Biochemist: The target is a transposase IS200-like domain-containing protein from the Parcubacteria group.

Its sequence is: MTRTDIEAKEGLWYWYHNISECYYHIQITVKYRKSLLNPETEKLILMALSGFKERFAIDIHEVGFDKDHLHILCRFLPKYSGGQVIGMIKSITASHIFKFIPTIKKDLWGGEFWTDGYYIATTGGKGNKAVIEQYIRNQGRNKDISQLKLFNI

The starting design, an 86-residue minibinder, is: MSERVFLEEIDNQDDDGKPRTYRVYLDDRNRLIVTDASGAVTIQLIREEDGRLVIAEIRFNPDKITEAQARSLAGFISTVFGIPLR

Backbone model:
Amino acid sequence: MTRTDIEAKEGLWYWYHNISECYYHIQITVKYRKSLLNPETEKLILMALSGFKERFAIDIHEVGFDKDHLHILCRFLPKYSGGQVIGMIKSITASHIFKFIPTIKKDLWGGEFWTDGYYIATTGGKGNKAVIEQYIRNQGRNKDISQLKLFNI
Amino acid sequence: MSERVFLEEIDNQDDDGKPRTYRVYLDDRNRLIVTDASGAVTIQLIREEDGRLVIAEIRFNPDKITEAQARSLAGFISTVFGIPLR
Repeated sequence: MTRTDIEAKEGLWYWYHNISECYYHIQITVKYRKSLLNPETEKLILMALSGFKERFAIDIHEVGFDKDHLHILCRFLPKYSGGQVIGMIKSITASHIFKFIPTIKKDLWGGEFWTDGYYIATTGGKGNKAVIEQYIRNQGRNKDISQLKLFNI
Repeated sequence: MSERVFLEEIDNQDDDGKPRTYRVYLDDRNRLIVTDASGAVTIQLIREEDGRLVIAEIRFNPDKITEAQARSLAGFISTVFGIPLR
């Protein structure tokens, strides 16, 4: 075990521990909103993403597919920006798909699988659903709604 | 203007490469108000008979945001908050 391996291992532990409550939701969209997410392309995307933790310290927790969208829940080292991680996801998944299904480019003018755009948000790992449920539950009690504004977050 | 509770900030880049930040609020009529400097999307929540919250309706200003953009944003919010589209 080298000095670098020890430091990286310890740094990853502290990094992971320090951001363990900080999940990122990412969404990207297939170019031209083509219906190109199917069992075959989805499998290739999952294969392309499988090495991200070991290679890049990008921990892919969940992956979901919805028509023309890819949804990812992940954590990553602070040295990355959200845009950098999204760019890596787009590039590596698209390259992998084109490698194994080169004919798919017939449906893609200009050879891009994903659009340029994205959405990203941090939810602290649990999201805000519990806050929304509590707020809506308390709307029948107007006083409680005012108090929730004081204690929000 | 009704009372609102801030819930979340969403960063976005449109296909034109211009960055945007949306802020998500919950109002006193069970609506998620998703807004930036250009306009807003309003997402109506309802409670189903089994007690689940769902997204029932999406309203947007077509002069500010396209229908495709509004649907994508609502879909992302559905995922982030774990509240399914009806």

Where does it sit?

Structural biologist: Across a sheet and a neighboring helix. The binder's first strand pairs with the target's backbone at Y118 and I120, while its helix lies over target H25, Q27, Y119 and A121. Nonpolar binder side chains also meet I132, Y135 and I136 on the target's helix. All structures and outcomes here are computed, not measured, so real binding may differ.

Biochemist: Taking that design as the parent, which way does binding move with L53R+Q69D?

Structural biologist: Downward: predicted binding deteriorates. In the parent, L53 on the fifth strand rests against target I136, and Q69 on the helix grazes target Y119. The mutant cannot be placed reliably. A charge beside that isoleucine may be unfavorable, but either mutation could be responsible.

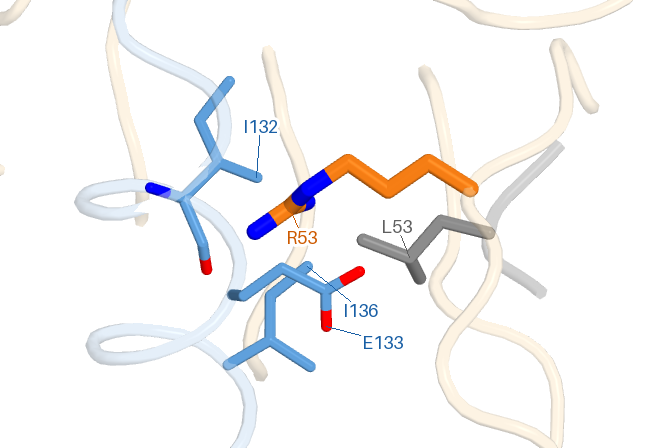
L53R is overlaid on the parent's pose near target I132, E133 and I136, with the old side chain gray, the new one orange and target residues blue. These views use one predicted model apiece and draw its polar contacts as dashes; the discussion ignores those that don't recur across predictions.

Biochemist: Would N12H+Q69E be a stronger or a weaker candidate?

Structural biologist: Far stronger, the predictions suggest, and it becomes the parent. On the first strand, H12 keeps the contact with target Y119 but gives up asparagine's hydrogen bond to the target's Y118 backbone. E69 still only grazes target Y119. Histidine's ring may suit the tyrosine better, though the mutations are not separated.

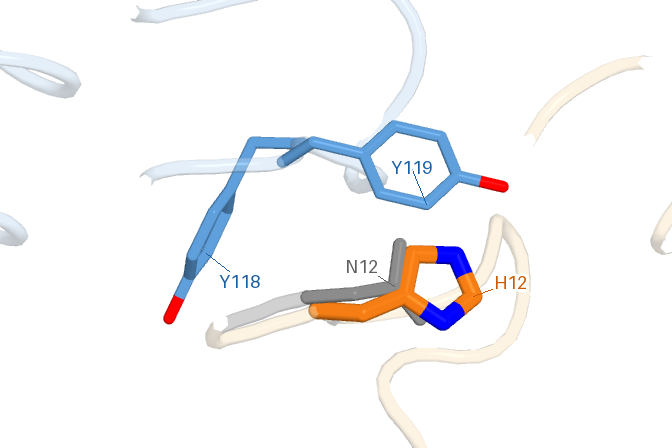
N12H is shown with target Y118 and Y119.

Biochemist: Your verdict on H12Q+I55F+V80I: a help, a hindrance or neither?

Structural biologist: A major predicted hindrance, with no dependable pose. The mutant removes the ring beside target Y119, enlarges a fifth-strand residue that has no lasting target contact, and extends helical V80, which lies against target H25. I cannot tell which matters most.

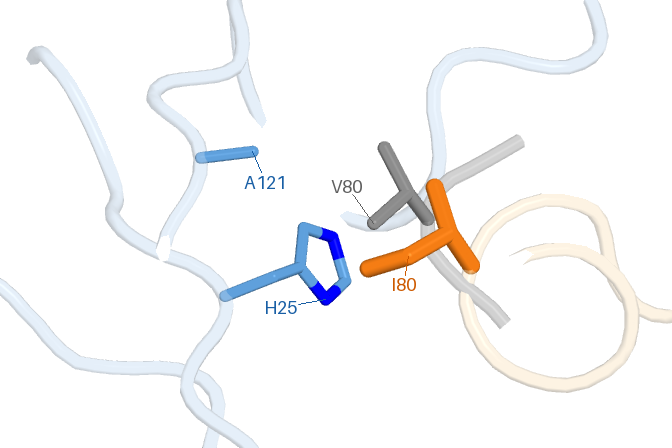
V80I is overlaid on the parent's pose beside target H25 and A121.

Biochemist: In which direction does E8V+D28I+L73V take binding?

Structural biologist: Sharply downward in the prediction. The parent's first-strand E8 lies against target A121 and T122, loop residue D28 skims target Q139 and K143, and helical L73 meets target Y119. The mutant's placement is uncertain. Valine is shorter than leucine and less suited to helices, which might contribute.

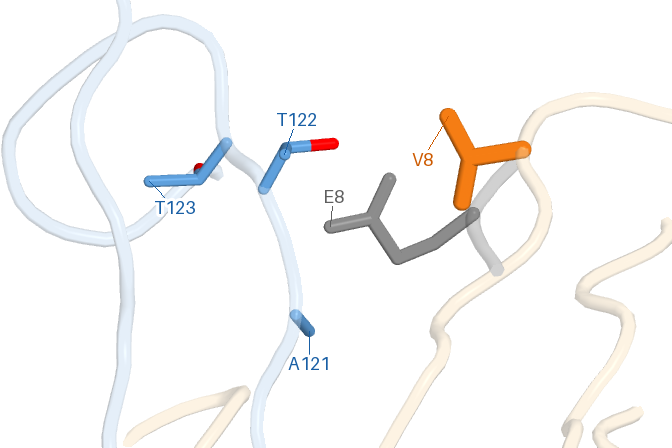
E8V is overlaid on the parent's pose beside target A121, T122 and T123.

Biochemist: Is E9D+F81W a stronger or a weaker prospect?

Structural biologist: Much weaker, as modelled. First-strand position 9 stays marginal. On the helix, W81 still meets target N128 and I132, but the backbone hydrogen bond to target K129 goes, and binder I83 leaves target I132. The larger ring may crowd this corner, despite new contacts from the first strand.

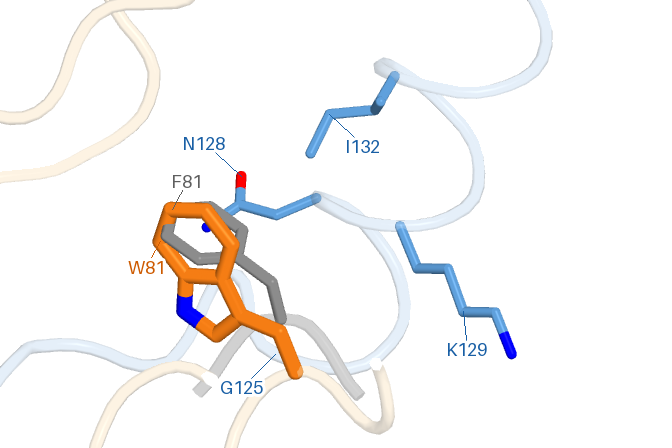
F81W is shown with target G125, N128, K129 and I132.

Biochemist: Does D28Y+F76D help or hinder?

Structural biologist: It is predicted to hinder severely, and no credible pose emerges. D28 is peripheral, but F76 on the binder's helix nestles among target H25, Q27, Y119, I120 and A121. Aspartate would probably leave a cavity and bury a charge, making it the likelier cause.

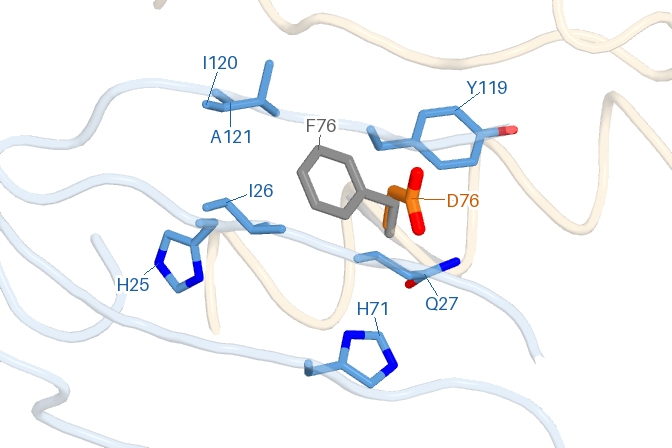
F76D is overlaid on the parent's pose among target H25, Q27, Y119, I120 and A121.

Biochemist: Does binding move either way with D11H+F81L?

Structural biologist: No real change is predicted, so the parent stays. First-strand H11 keeps the backbone pairing with target I120 and adds packing there. L81 meets target N128 and I132 as phenylalanine does. The pose shifts, dropping hydrogen bonds to target K129 and Q139, so gains and losses may cancel.

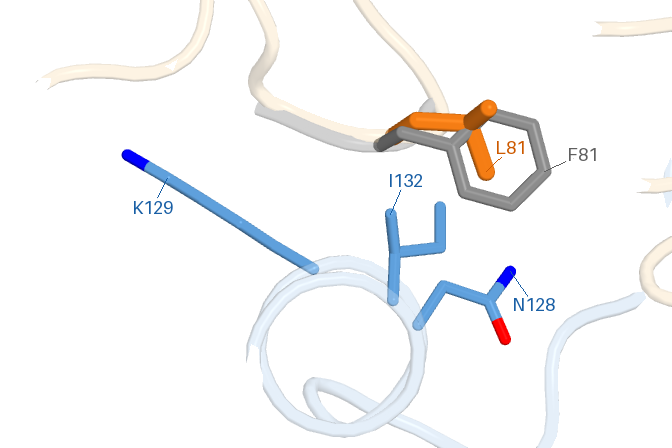
F81L is shown with target N128, K129 and I132.

Biochemist: Would A56E+V80T make a stronger or a weaker binder?

Structural biologist: Weaker, by the prediction. Position 56, on the fifth strand, makes no lasting target contact either way. T80 hydrogen-bonds to target H25 where valine packs against it, and the shifted pose lacks the backbone bond to target N128. This spot may prefer nonpolar packing, although A56E could also affect the fold.

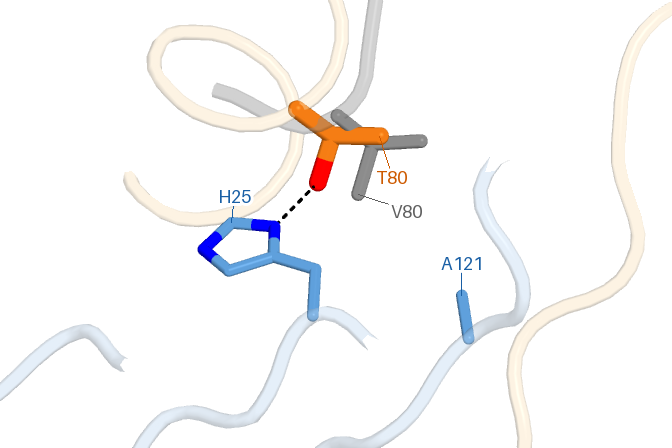
V80T is shown with target H25 and A121.

Biochemist: What is your verdict on Q13M+F60R?

Structural biologist: A large hindrance is expected, with the pose unresolved. First-strand Q13 pairs with and rests against target Y118, and also hydrogen-bonds to the target's D116 backbone. Methionine's side chain cannot donate such a bond. Loop residue F60 has no lasting target contact, but might support the binder's fold.

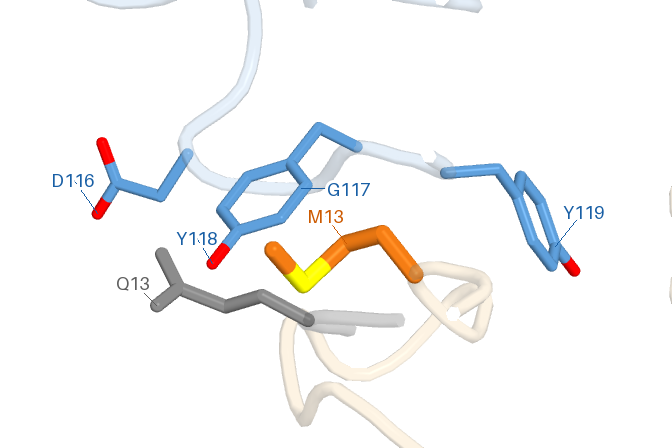
Q13M is overlaid on the parent's pose beside target D116, G117, Y118 and Y119.

Biochemist: Which way does I46E+R86T go?

Structural biologist: Steeply downward for computed binding, with no reliable placement. Neither I46 on the fourth strand nor the terminal R86 consistently touches the target in the parent, so the contacts do not explain it.

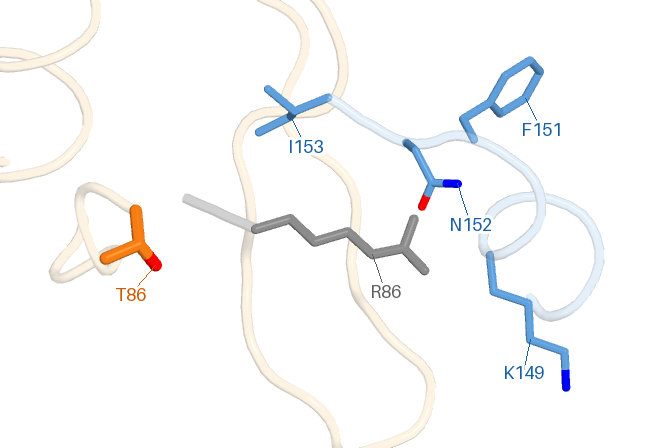
R86T is overlaid on the parent's pose with target K149, F151, N152 and I153.

Biochemist: Would D11H+V80I+F81L be stronger or weaker?

Structural biologist: Stronger, it seems from the prediction, and this is the new parent. H11 still pairs with target I120, I80 lies against target H25, and L81 meets target N128 and I132. As the pose shifts, binder E8 gains a hydrogen bond to target N128 and binder D27 loses its bond to target Q139. Since D11H+F81L alone is neutral, V80I makes the difference in this background, perhaps by filling the space beside target H25 better. Its earlier poor showing comes with different companions.

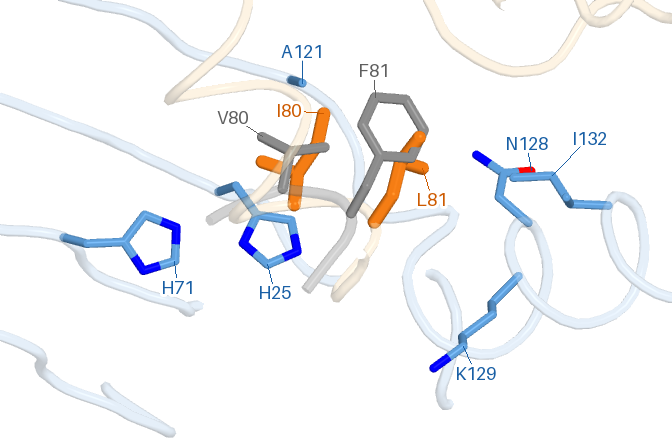
F81L and V80I are shown with target H25, H71, A121, N128, K129 and I132.

Biochemist: Is H12L+R86T a help, a hindrance or neither?

Structural biologist: A serious hindrance, as computed. L12 touches target Y119 and A121, but the strand pairing slips: binder H11 moves from target I120 to T122, and binder Q13 takes its place. Position 86 still has no lasting contact. Histidine may help set the strand's register, though R86T also appears in another poor mutant and cannot be cleared.

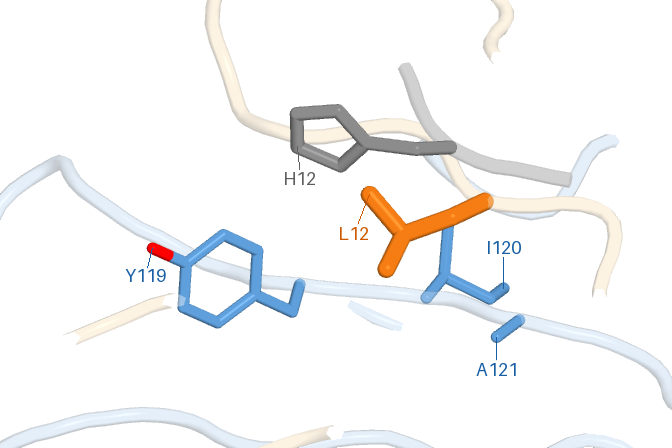
H12L is shown with target Y119, I120 and A121, the parent overlaid on the mutant's pose.

Biochemist: What direction do you expect for I46V+E48K?

Structural biologist: Downward: modelled binding weakens. The mutations trim a nonpolar side chain and reverse a charge on the fourth strand. Neither position steadily engages the target before or after, so the contacts offer no explanation.

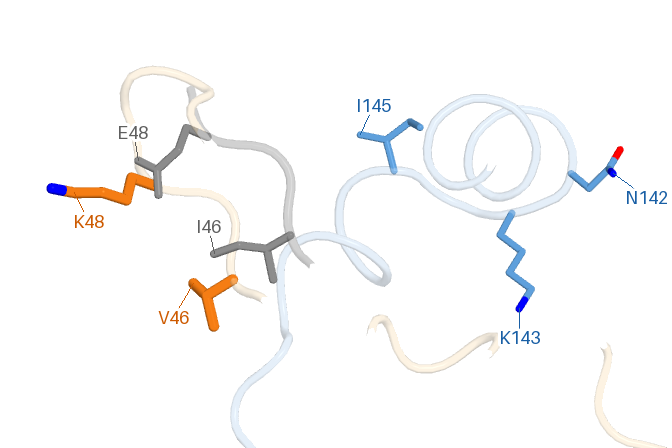
I46V and E48K are shown with target N142, K143 and I145.

Biochemist: Is E8M+V41T a stronger or a weaker candidate?

Structural biologist: Stronger in the prediction, so it takes over as parent. M8 settles against target T123, giving up glutamate's contacts with target A121 and N128. In the shifted pose, binder V5 moves from target Y135 to V131, binder I10 reaches target A121, and the binder's F6 backbone bonds to target N128. That fit may outweigh the lost salt bridge between binder R47 and target E133. Loop position 41 stays off the interface, though an indirect contribution is possible.

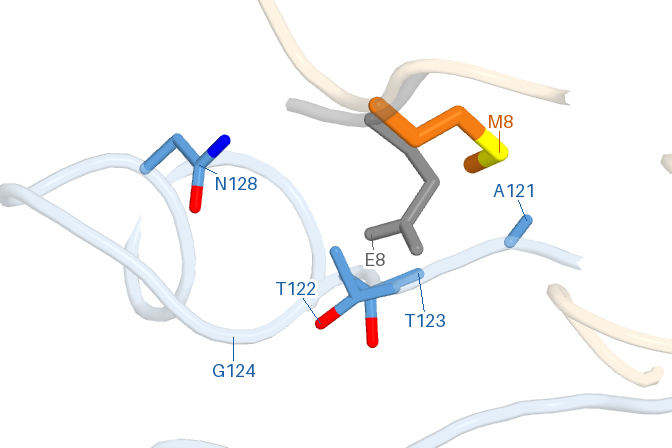
E8M is shown with target A121, T122, T123, G124 and N128.

Biochemist: How do you judge M8Q+I10A+I80Y?

Structural biologist: As a substantial predicted hindrance, without a trustworthy pose. In the parent, M8 meets target T123, I10 covers target Y119 and A121, and I80 meets target H25. Making the first polar, the second smaller and the third bulkier could each spoil the packing.

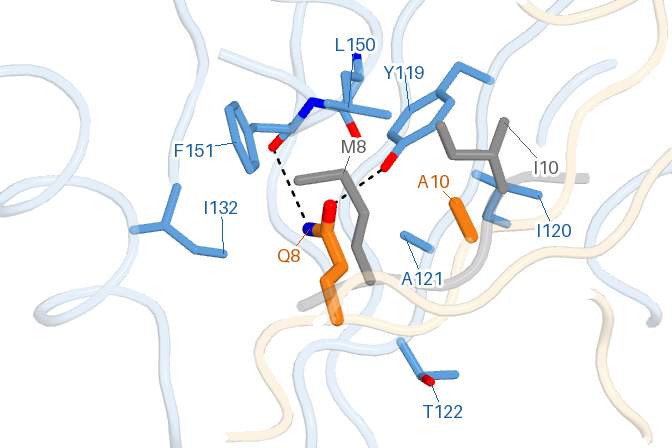
M8Q and I10A are shown with target residues including Y119, I120, A121 and T122.

Biochemist: Does F6M+F76R move binding up or down?

Structural biologist: Far down, by the prediction. First-strand M6 preserves the backbone bond to target N128. R76 hydrogen-bonds to target Q27 and still touches Y119, but loses the ring's packing with target H25, I120 and A121. Binder L73 also loses its backbone bond to target Y119. As with aspartate, a charged residue seems a poor substitute for F76, although neither is tested alone.

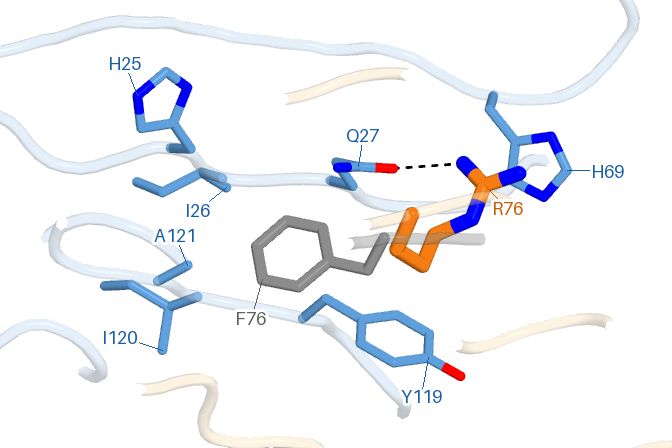
F76R is shown among target H25, Q27, Y119, I120 and A121.

Biochemist: Would D15Q+L26A be stronger or weaker?

Structural biologist: Weaker, as modelled. Loop residue D15 hydrogen-bonds to target T115 and the G117 backbone, whereas glutamine merely rests against T115. On the second strand, alanine loses leucine's contact with target Y135. Either loss could matter, and new contacts with target Q139 apparently do not compensate.

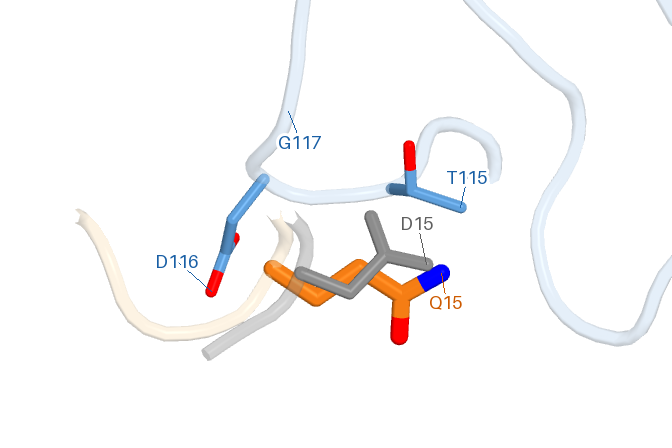
D15Q is shown with target T115, D116 and G117.

Biochemist: Would M8E+H12N help, hinder or do neither?

Structural biologist: It is expected to hinder greatly. Both positions revert to their starting residues. E8 only skims the area around target T123, binder I10 leaves target A121, and binder I83 leaves target I136. N12 regains its hydrogen bond to the target's Y118 backbone, which seems worth less than the lost packing.

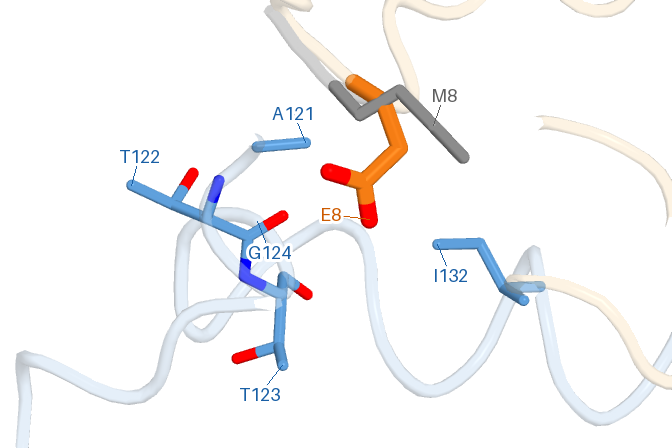
M8E is shown with target A121, T122, T123, G124 and I132.

Biochemist: Which design comes out best overall?

Structural biologist: The one carrying E8M+D11H+N12H+V41T+Q69E+V80I+F81L. It is predicted to bind far better than the start, with a confidently modelled interface.

Its sequence is: MSERVFLMEIHHQDDDGKPRTYRVYLDDRNRLIVTDASGATTIQLIREEDGRLVIAEIRFNPDKITEAEARSLAGFISTILGIPLR

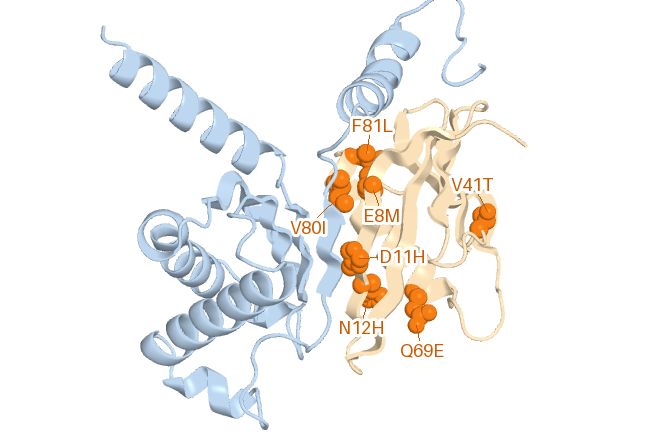
The final complex shows the target in pale blue and the binder in pale orange, with side chains that differ from the start as orange spheres.

Biochemist: So what does this target want from a binder?

Structural biologist: The predictions favor a strand held in register, with binder positions 11 and 13 paired to target I120 and Y118. Along it, they favor methionine at 8 against target T123, isoleucine at 10 over target A121, and histidine at 12 beside target Y119. Polar groups belong at binder Q13 and D15, which hydrogen-bond to the target's T115 to G117 loop.

On the binder's helix, they favor an aromatic F76 over the target's sheet, isoleucine at 80 against target H25, and leucine at 73 by target Y119. Leucine or phenylalanine is tolerated at 81, while nonpolar L7, L26 and I83 cover the target's helix.

They argue against charge at 76, a polar or bulky residue at 80, tryptophan at 81, and trading packing for an extra hydrogen bond. Most of these preferences are inferred from combined mutations, and even positions with no lasting target contact cannot be assumed safe to change.